# Mutating a nanobody against a CobW/HypB/UreG domain protein

The target was a CobW/HypB/UreG nucleotide-binding domain-containing protein from a marine sediment metagenome.

Target sequence: MEIKVLESVLRVNEELAKSNKNFFKKKDIFAINIMSSPGAGKTSLVVESLKRIKEEIKSAVIVGDYTGKIDAERIGKLEIPTLQLETASCHLDANMLSQALKNMDLENINLLFIENVGNLICPAEYKLGVNKNIVILSTPEGSDKPFKYPLMFSISDVLIINKIDLIQSVDFNIEKVKSTVLKLNPKIKIFTMSCKTSEGIDNWTNWIKSELKM

Starting nanobody, numbered sequentially along the chain: QVQLQQSGGGLVQAGGSLRLSCAASGRTSSIHWVGWFRQAPGKEREFVGGIYILSGFTTYADSVRGRFTISRDDAKATVYLQMNSLKPEDTAVYYCATEDHSASSDDGFDHLIWGQGTQVTVSS

Here is the predicted structure of the unmutated complex.
């Protein structure tokens, strides 16, 4: 594989990401890209967020890949416009998002959650053209992910530390993780929460509402 | 499926240099990141540094920053670890690894495909 081919892939993706950004701006849609390892709680975060905000803010969801691991049916029970993408890739790219946008009725939608493929590496390299990038790190994953995979944390606007209900049962150091991530990205917003117990979720949803009313 | 074949390594005096190679074969288009790790006798395997294939972005552990450099040759599907100013504490088995996208476990742990390992010995 030649280096020129790799540069062309990134350039094409960035052009499509710009087109998506313009689409969101024209439609007055606030788009949120949610990234994490598998099982860190992306779907639970989307569901718990929508339970708290869907009556106030008209929302839609795009769910990235795979049939048995991501359950778009859970989101669909909230009666929210939802589209599931199937991909063999470890990420969504701007073209996949562009095609999803063409196949959804987004009139009067102001908030779009995009649940990316469960991976802490690949999604960091593909800009989608969204308003905010979110990374979820769960406490069972340990404290070393920002050290090993720093790009994800450096490009994200928000870090969510999830599953804090398990903190007493796992080897996870919240302050070390915060310190490492703030060195990479001094402006990142950090929320701690448990989607299982609801602890901390209101801080996150209030932040979303604040961003939309700006 | 991806396979990683390592080469390089050996015995070197303190202050010397070595270059390790990690050659990928199989579905190399699925490789988005390569990490280097090392394991000294009686110690846990530790992260040394990594490279993102598309962007070329690199990271290094503090213990090797400024002495080790990771690079790639896309035509050969090979990632290199250039180790300069070697110290006796750099003695270890070095491993390259990439993400295993075929692992579908939802347990939240890394699933990596590993190279076979390469011994590096730095004598004082």
């Amino acid at each position: 594989m030649e280096i020129k081919v790799l540069e062309s892939v990134l350039r094409v993706n960035e052009e499509l990401a710009k087109s998506n950004k313009n689409f969101f701006k024209k439609k007055d849609i606030f788009a949120i890209n949610i990234m994490s390892s598998p099982g860190a709680g992306k779907t639970s975060l989307v569901v718990e967020s929508l339970k708290r905000i869907k009556e106030e803010i008209k929302s839609a969801v795009i769910v990235g890949d795979y049939t048995g691991k991501i359950d778009a049916e859970r989101i669909g029970k909230l009666e929210i416009p939802t589209l599931q993408l199937e991909t063999a890739s470890c990420h969504l790219d701007a073209n996949m998002l562009s095609q999803a946008l063409k196949n959804m009725d987004l009139e009067n939608i102001n908030l779009l959650f995009i649940e990316n493929v469960g991976n802490l590496i690949c999604p960091a390299e593909y800009k989608l053209g969204v308003n905010k990038n979110i990374v979820i790190l769960s406490t069972p994953e340990g404290s070393d992910k920002p050290f090993k995979y720093p790009l994800m944390f450096s490009i994200s606007d928000v870090l969510i530390i999830n599953k804090i209900d398990l903190i007493q049962s796992v080897d996870f150091n919240i302050e070390k993780v915060k310190s490492t991530v703030l060195k990479l990205n001094p402006k990142i917003k950090i929320f701690t929460m448990s989607c299982k117990t609801s602890e901390g979720i209101d801080n996150w949803t209030n932040w979303i509402k604040s961003e939309l009313k700006m | 499926q991806v396979q990683l074949q390592q080469s390089g390594g050996g015995l070197v005096q303190a202050g010397g240099s070595l270059r390790l190679s990690c050659a990928a074969s199989g579905r190399t288009s699925s490789i988005h990141w390569v990490g280097w790790f090392r394991q000294a006798p009686g110690k846990e395997r530790e992260f040394v540094g990594g490279i993102y294939i598309l962007s070329g972005f690199t990271t290094y552990a503090d213990s090797v920053r400024g002495r080790f450099t990771i690079s790639r040759d896309d035509a050969k599907a090979t990632v290199y670890l250039q180790m300069n100013s070697l110290k006796p504490e750099d003695t270890a088995v070095y491993y390259c690894a990439t993400e295993d996208h075929s692992a579908s476990s939802d347990d939240g742990f890394d699933h990596l495909i590993w190279g076979q390992g390469t011994q590096v010995t730095v004598s004082s």

All structures and effects on binding were computed predictions, not measurements.

## CDR3 and CDR1

The first candidate carried His101Phe and Gly108Lys in CDR3. His101 had rested on target Cys90, and Gly108 had grazed target Pro38 and Glu141. In a word, the prediction was better. Phe101 covered target Cys90, Asn119, Ile121 and Cys122, while Lys108 found no steady partner and binder Asp110 lost its salt bridge to target Lys148. The phenyl ring probably suited this largely nonpolar patch, although neither mutation was tested alone. Both were kept, making this the parent.

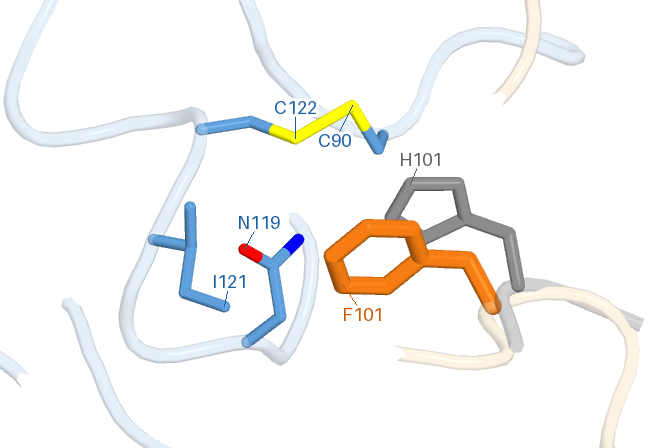
His101Phe beside target Cys90, Asn119, Ile121 and Cys122, with the old side chain gray, the new one orange and target residues blue. Each close-up shows one of several predicted models, with close polar atoms joined by dashes; the text goes by what most predictions agree on, which may be fewer bonds.

Next came Trp33Ile in CDR1 and Ser105Ala in CDR3. Trp33 had lain against target Ile121 and Tyr149; Ser105 had no lasting contact. The predicted outcome was a strongly destabilized complex. Ile33 reached only Ile121, and framework Phe37 and Phe47 lost target Lys148, suggesting that the broad indole had helped seat the nanobody.

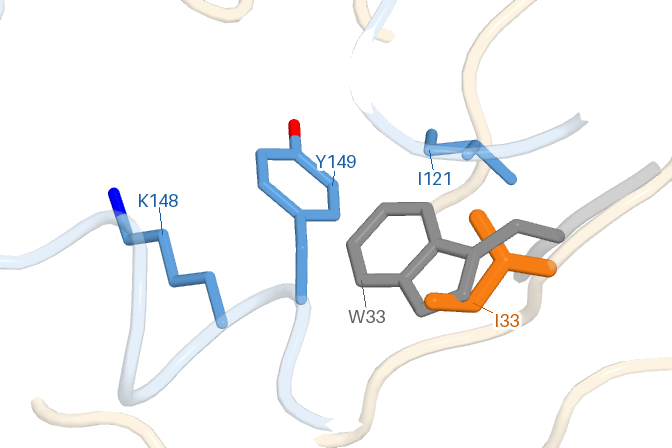
Trp33Ile with target Ile121, Lys148 and Tyr149.

## CDR2 and the target helices

Ile53Leu and Leu54Thr were tried together. Ile53 had brushed target Leu6, while Leu54 had nestled among target Leu6, Leu10, Glu125 and Tyr126. The pair seemed to leave predicted affinity intact and was not adopted. Leu53 still brushed Leu6 and Thr54 kept only Leu10, so the wider packing of Leu54 appeared dispensable here.

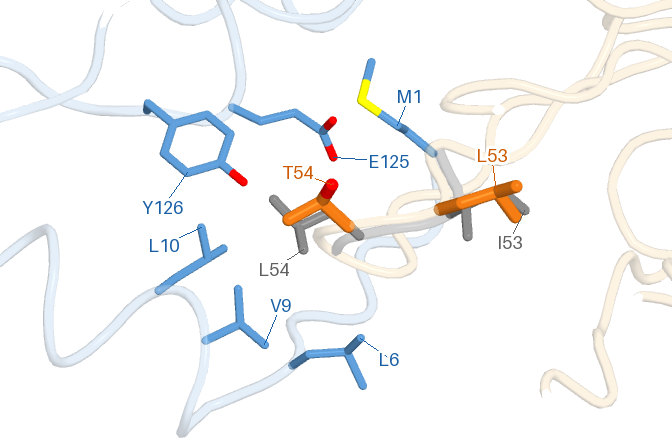
Ile53Leu and Leu54Thr near target Leu6, Leu10, Glu125 and Tyr126.

Tyr52Leu was paired with Leu54Ser, replacing that same leucine. Tyr52 had contacted target Ile121, Glu125 and Leu151, and hydrogen-bonded to the Leu151 backbone. When these were introduced, the modelled complex was far weaker. Leu52 kept those neighbors without the bond, Ser54 traded its packing for a hydrogen bond to Glu125, and the pose shifted. Losing the tyrosine hydroxyl may have removed an anchor.

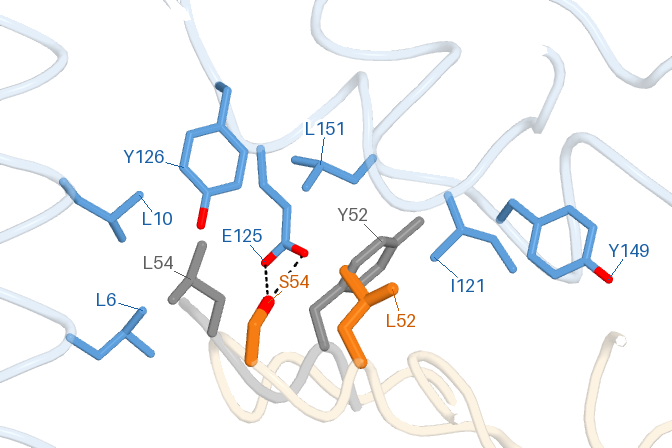
Tyr52Leu and Leu54Ser near target Leu10, Ile121, Glu125 and Leu151.

Tyr52Ile and Leu54Phe replaced the same helix-contacting residues. The prediction, in short, was far worse. Phe54 retained the leucine's partners, but Ile52 could not bond to target Leu151, and binder Phe101 left target Cys90. With packing preserved at 54, position 52 was the likelier cause.

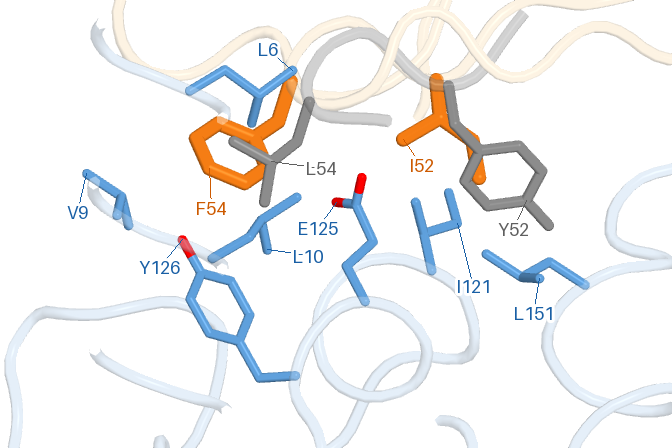
Tyr52Ile and Leu54Phe near target Leu6, Ile121, Tyr126 and Leu151.

## Contacts across CDR2 and CDR3

Thr59Ile in CDR2 accompanied Glu99Thr in CDR3. Thr59 had touched target Pro150; Glu99 had touched target Ile121 and hydrogen-bonded to target Tyr149. The computed outcome was a less stable complex. Both new residues kept the packing, but the Tyr149 bond disappeared, plausibly because threonine was too short to supply it.

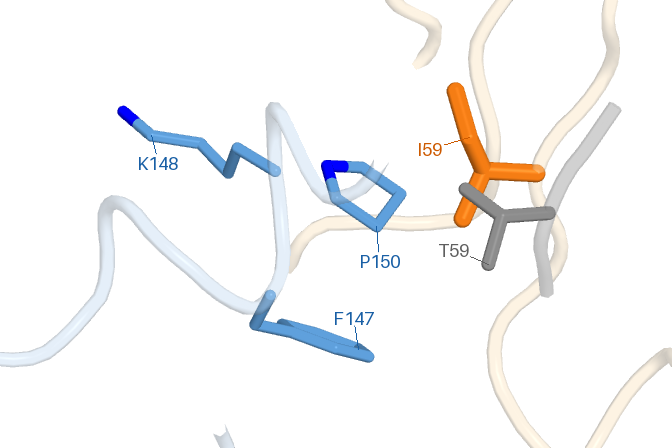
Thr59Ile with target Phe147, Lys148 and Pro150.

Ser55Arg and Lys108Arg followed. Ser55 had hydrogen-bonded to target Glu125 through backbone and side chain, while Lys108 had been unengaged. Predicted affinity seemed unchanged, and the parent stayed. Arg55 lay against target Leu10 and Glu125 and bonded to the latter's backbone, perhaps compensating for the serine's bonds. Arg108 only skimmed target Pro38.

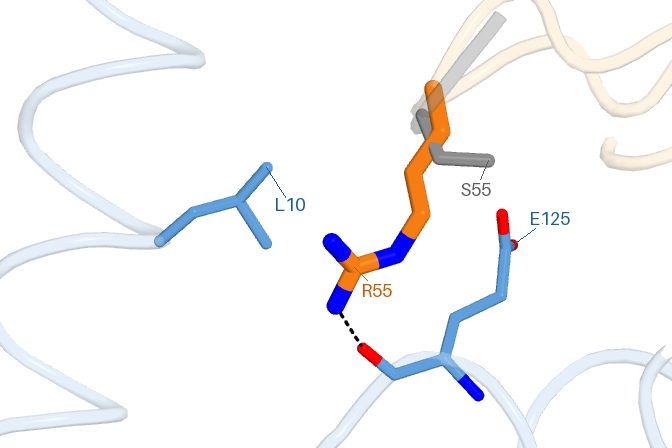
Ser55Arg with target Leu10 and Glu125.

Lys108Gly restored the starting residue, alongside Leu112Phe in CDR3. Lys108 had lacked a partner, and Leu112 had grazed target Tyr149. With both introduced, the predicted complex was tighter, and this became the parent. The Gly108 backbone hydrogen-bonded to target Lys145, while Phe112 lightly touched target Lys148 and Tyr149. Binder Asp110 regained its Lys148 salt bridge, though close to the like-charged target Asp144, and binder Tyr52 reached Tyr149. Glycine's flexibility may have let the loop settle, but Phe112 could also have contributed.

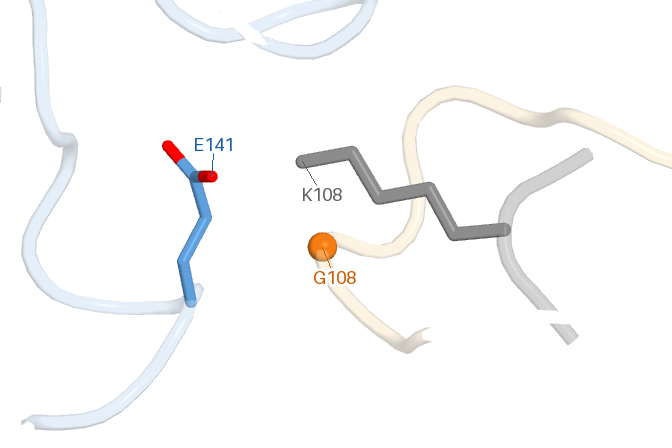
Lys108Gly near target Glu141, with the old binder laid onto the new pose.

Phe101Tyr and Gly108Arg altered the ring on the target's Cys90 patch and the glycine bonded to target Lys145. Summed up, the prediction was far worse. Tyr101 gained target Tyr66 but lost Ile121, Arg108 made no stable contact, and binder Asp110 stopped packing against target Tyr149. Either the added hydroxyl or the lost glycine could have disturbed CDR3.

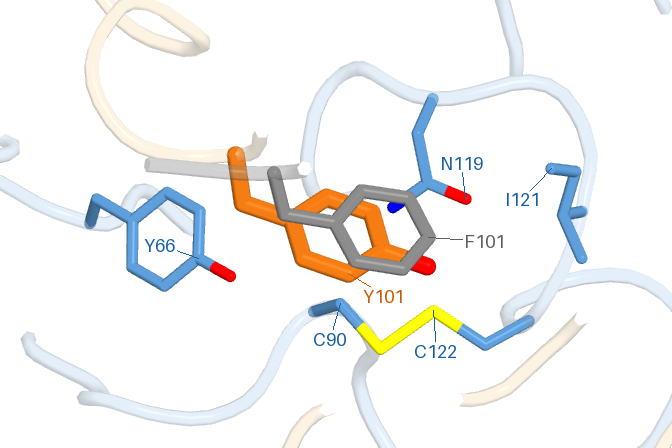
Phe101Tyr with target Tyr66, Cys90, Asn119, Ile121 and Cys122.

Ser55Ala removed the hydroxyl bonded to target Glu125, and Asp106Ser changed a CDR3 residue that had skimmed target Pro38 and Gly39. The expected outcome was a destabilized complex. Ala55 kept only the backbone bond, and Ser106 remained peripheral. Binder Phe37 and Phe57 lost target Lys148 and Leu151, respectively. Unlike arginine, alanine offered no replacement interaction, which may explain the decline.

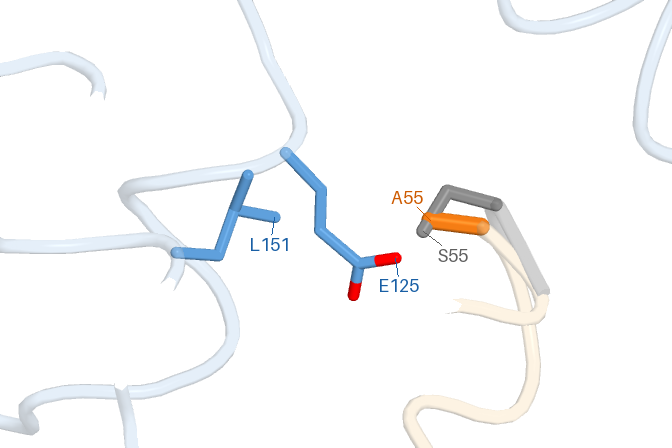
Ser55Ala with target Glu125 and Leu151.

Leu54Arg and Gly108Leu replaced the leucine beside target Leu6 and Leu10 and the glycine at target Lys145. They seemed to diminish predicted affinity. Arg54 hydrogen-bonded to target Tyr126 but lost Leu10 and Glu125. Leu108 exchanged the Lys145 bond for packing against target Gly39, Ala40, Pro140 and Glu141. Those contacts apparently did not offset the lost bond, a charge beside nonpolar residues, or both.

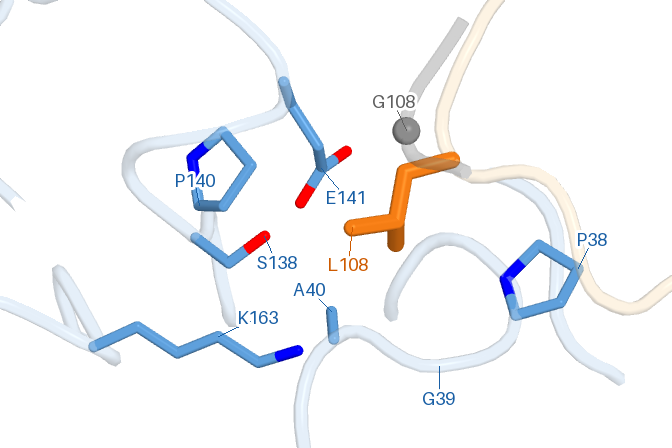
Gly108Leu with target Gly39, Ala40, Pro140 and Glu141.

## Around target Leu151

Tyr52Met and Leu54Ile changed the tyrosine bonded to target Leu151 and the leucine spanning target Leu6 and Tyr126. Once they were introduced, the modelled complex was weaker. Met52 lost the hydrogen bond and target Tyr149, while Ile54 held only target Leu10 and Tyr126. Flexible methionine probably replaced only part of the ring's packing.

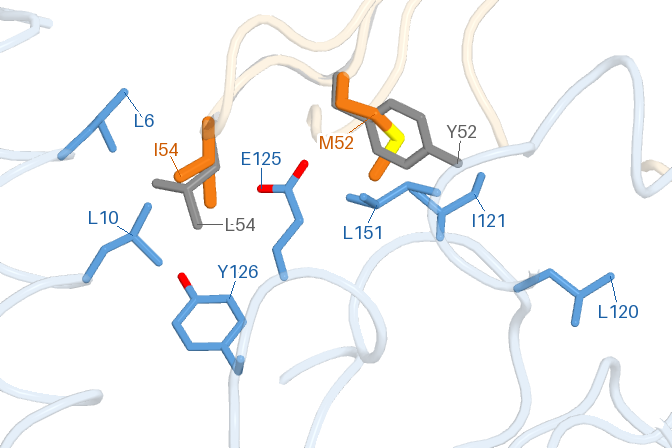
Tyr52Met and Leu54Ile near target Leu10, Ile121, Tyr126 and Leu151.

Tyr52Lys came with Ile53Trp, where isoleucine had only brushed target Leu6. Briefly put, the prediction was far worse. No reliable pose emerged, so contacts could not explain the result. A charge near target Ile121 and Leu151, or bulk at 53, might have been responsible.

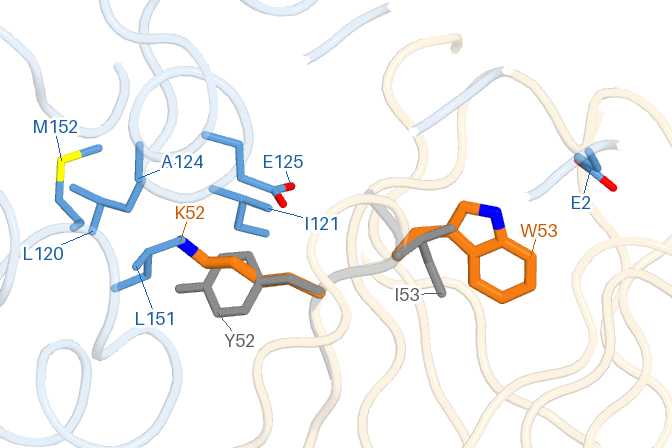
Tyr52Lys and Ile53Trp laid onto the parent's pose, near target Glu2, Ile121, Glu125 and Leu151.

Tyr52Val and Gly108Asn replaced residues hydrogen-bonded to target Leu151 and Lys145, respectively. The predicted outcome was a greatly destabilized complex. Val52 touched only target Glu125, Asn108 had no steady partner, and binder Asp110 lost its hold on target Tyr149. Valine was probably too small, although losing glycine may also have mattered.

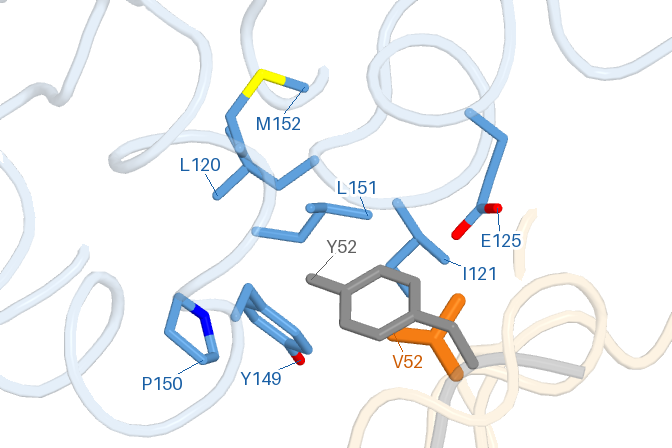
Tyr52Val with target Ile121, Glu125, Tyr149 and Leu151.

## Aromatic residues of CDR2 and CDR3

Phe57Tyr was combined with Phe101Tyr. Phe57 had rested on target Pro150 and Leu151, and Phe101 on the Cys90 patch. The pair seemed to preserve computed affinity and was not kept. Tyr57 retained only Pro150. Tyr101 exchanged target Asn119 and Ile121 for Tyr66, while binder Glu99 bonded to Asn119. This tolerance implicated Gly108Arg in the earlier Phe101Tyr candidate's decline, unless Tyr57 compensated here.

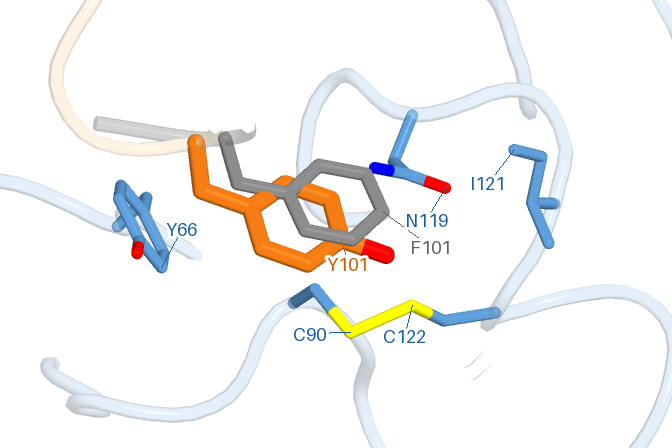
Phe101Tyr among target Tyr66, Cys90, Asn119, Ile121 and Cys122.

Phe109Arg and His111Val changed CDR3 residues that had made no lasting target contact. When they were introduced, the predicted complex was tighter, and both were kept. Arg109 hydrogen-bonded to the backbone of target Pro140, Val111 stayed unengaged, and binder Phe57 lost target Leu151. The new bond was a plausible cause, though valine may have influenced loop shape.

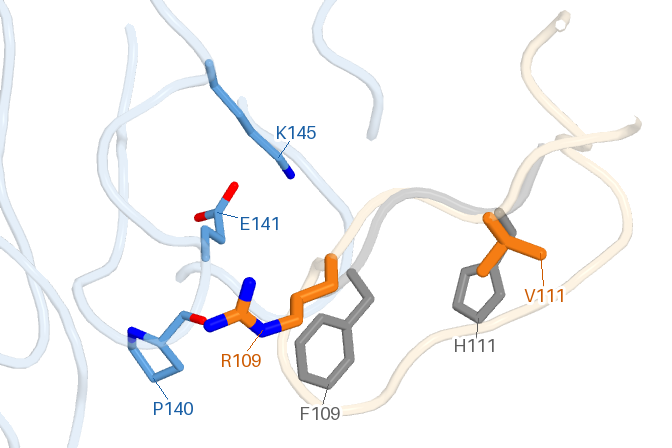
Phe109Arg and His111Val near target Pro140, Glu141 and Lys145.

## The whole interface

The best design carried His101Phe, Phe109Arg, His111Val and Leu112Phe. It was predicted to bind far better than the start, with a confidently modelled interface.

Best sequence: QVQLQQSGGGLVQAGGSLRLSCAASGRTSSIHWVGWFRQAPGKEREFVGGIYILSGFTTYADSVRGRFTISRDDAKATVYLQMNSLKPEDTAVYYCATEDFSASSDDGRDVFIWGQGTQVTVSS

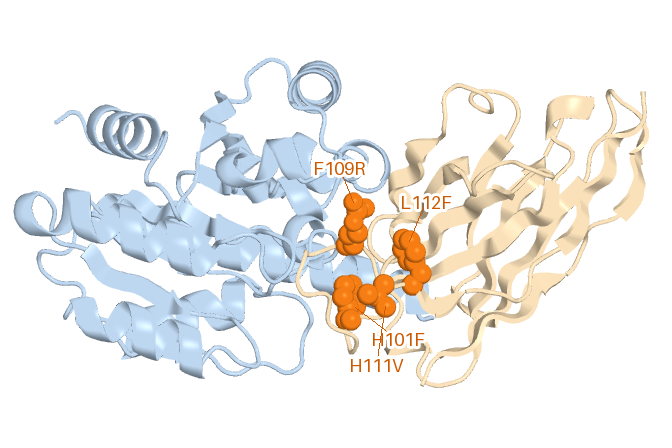
The final complex, with the target pale blue, the binder pale orange and side chains that differ from the start as orange spheres.

The predictions favored aromatic binder residues around target Ile121: Trp33 reaching Tyr149, Phe101 covering Cys90 and Cys122, and Tyr52 bonding to the Leu151 backbone. Framework Phe37 and Phe47 added packing against target Lys148.

Around this core, they favored polar links from binder to target: Ser55 to Glu125, Glu99 to Tyr149, Arg109 to the Pro140 backbone, and acidic Asp110 to Lys145 and Lys148, with glycine at 108 offering its backbone to Lys145. Binder Thr54, Arg55, Tyr57 and Tyr101 were each tolerated in at least one pairing.

They disfavored candidates that replaced Tyr52, shrank Trp33 or Glu99, put alanine at 55, or added a side chain at 108 once its backbone bond had formed. Because mutations came in pairs, these individual preferences remained inferences.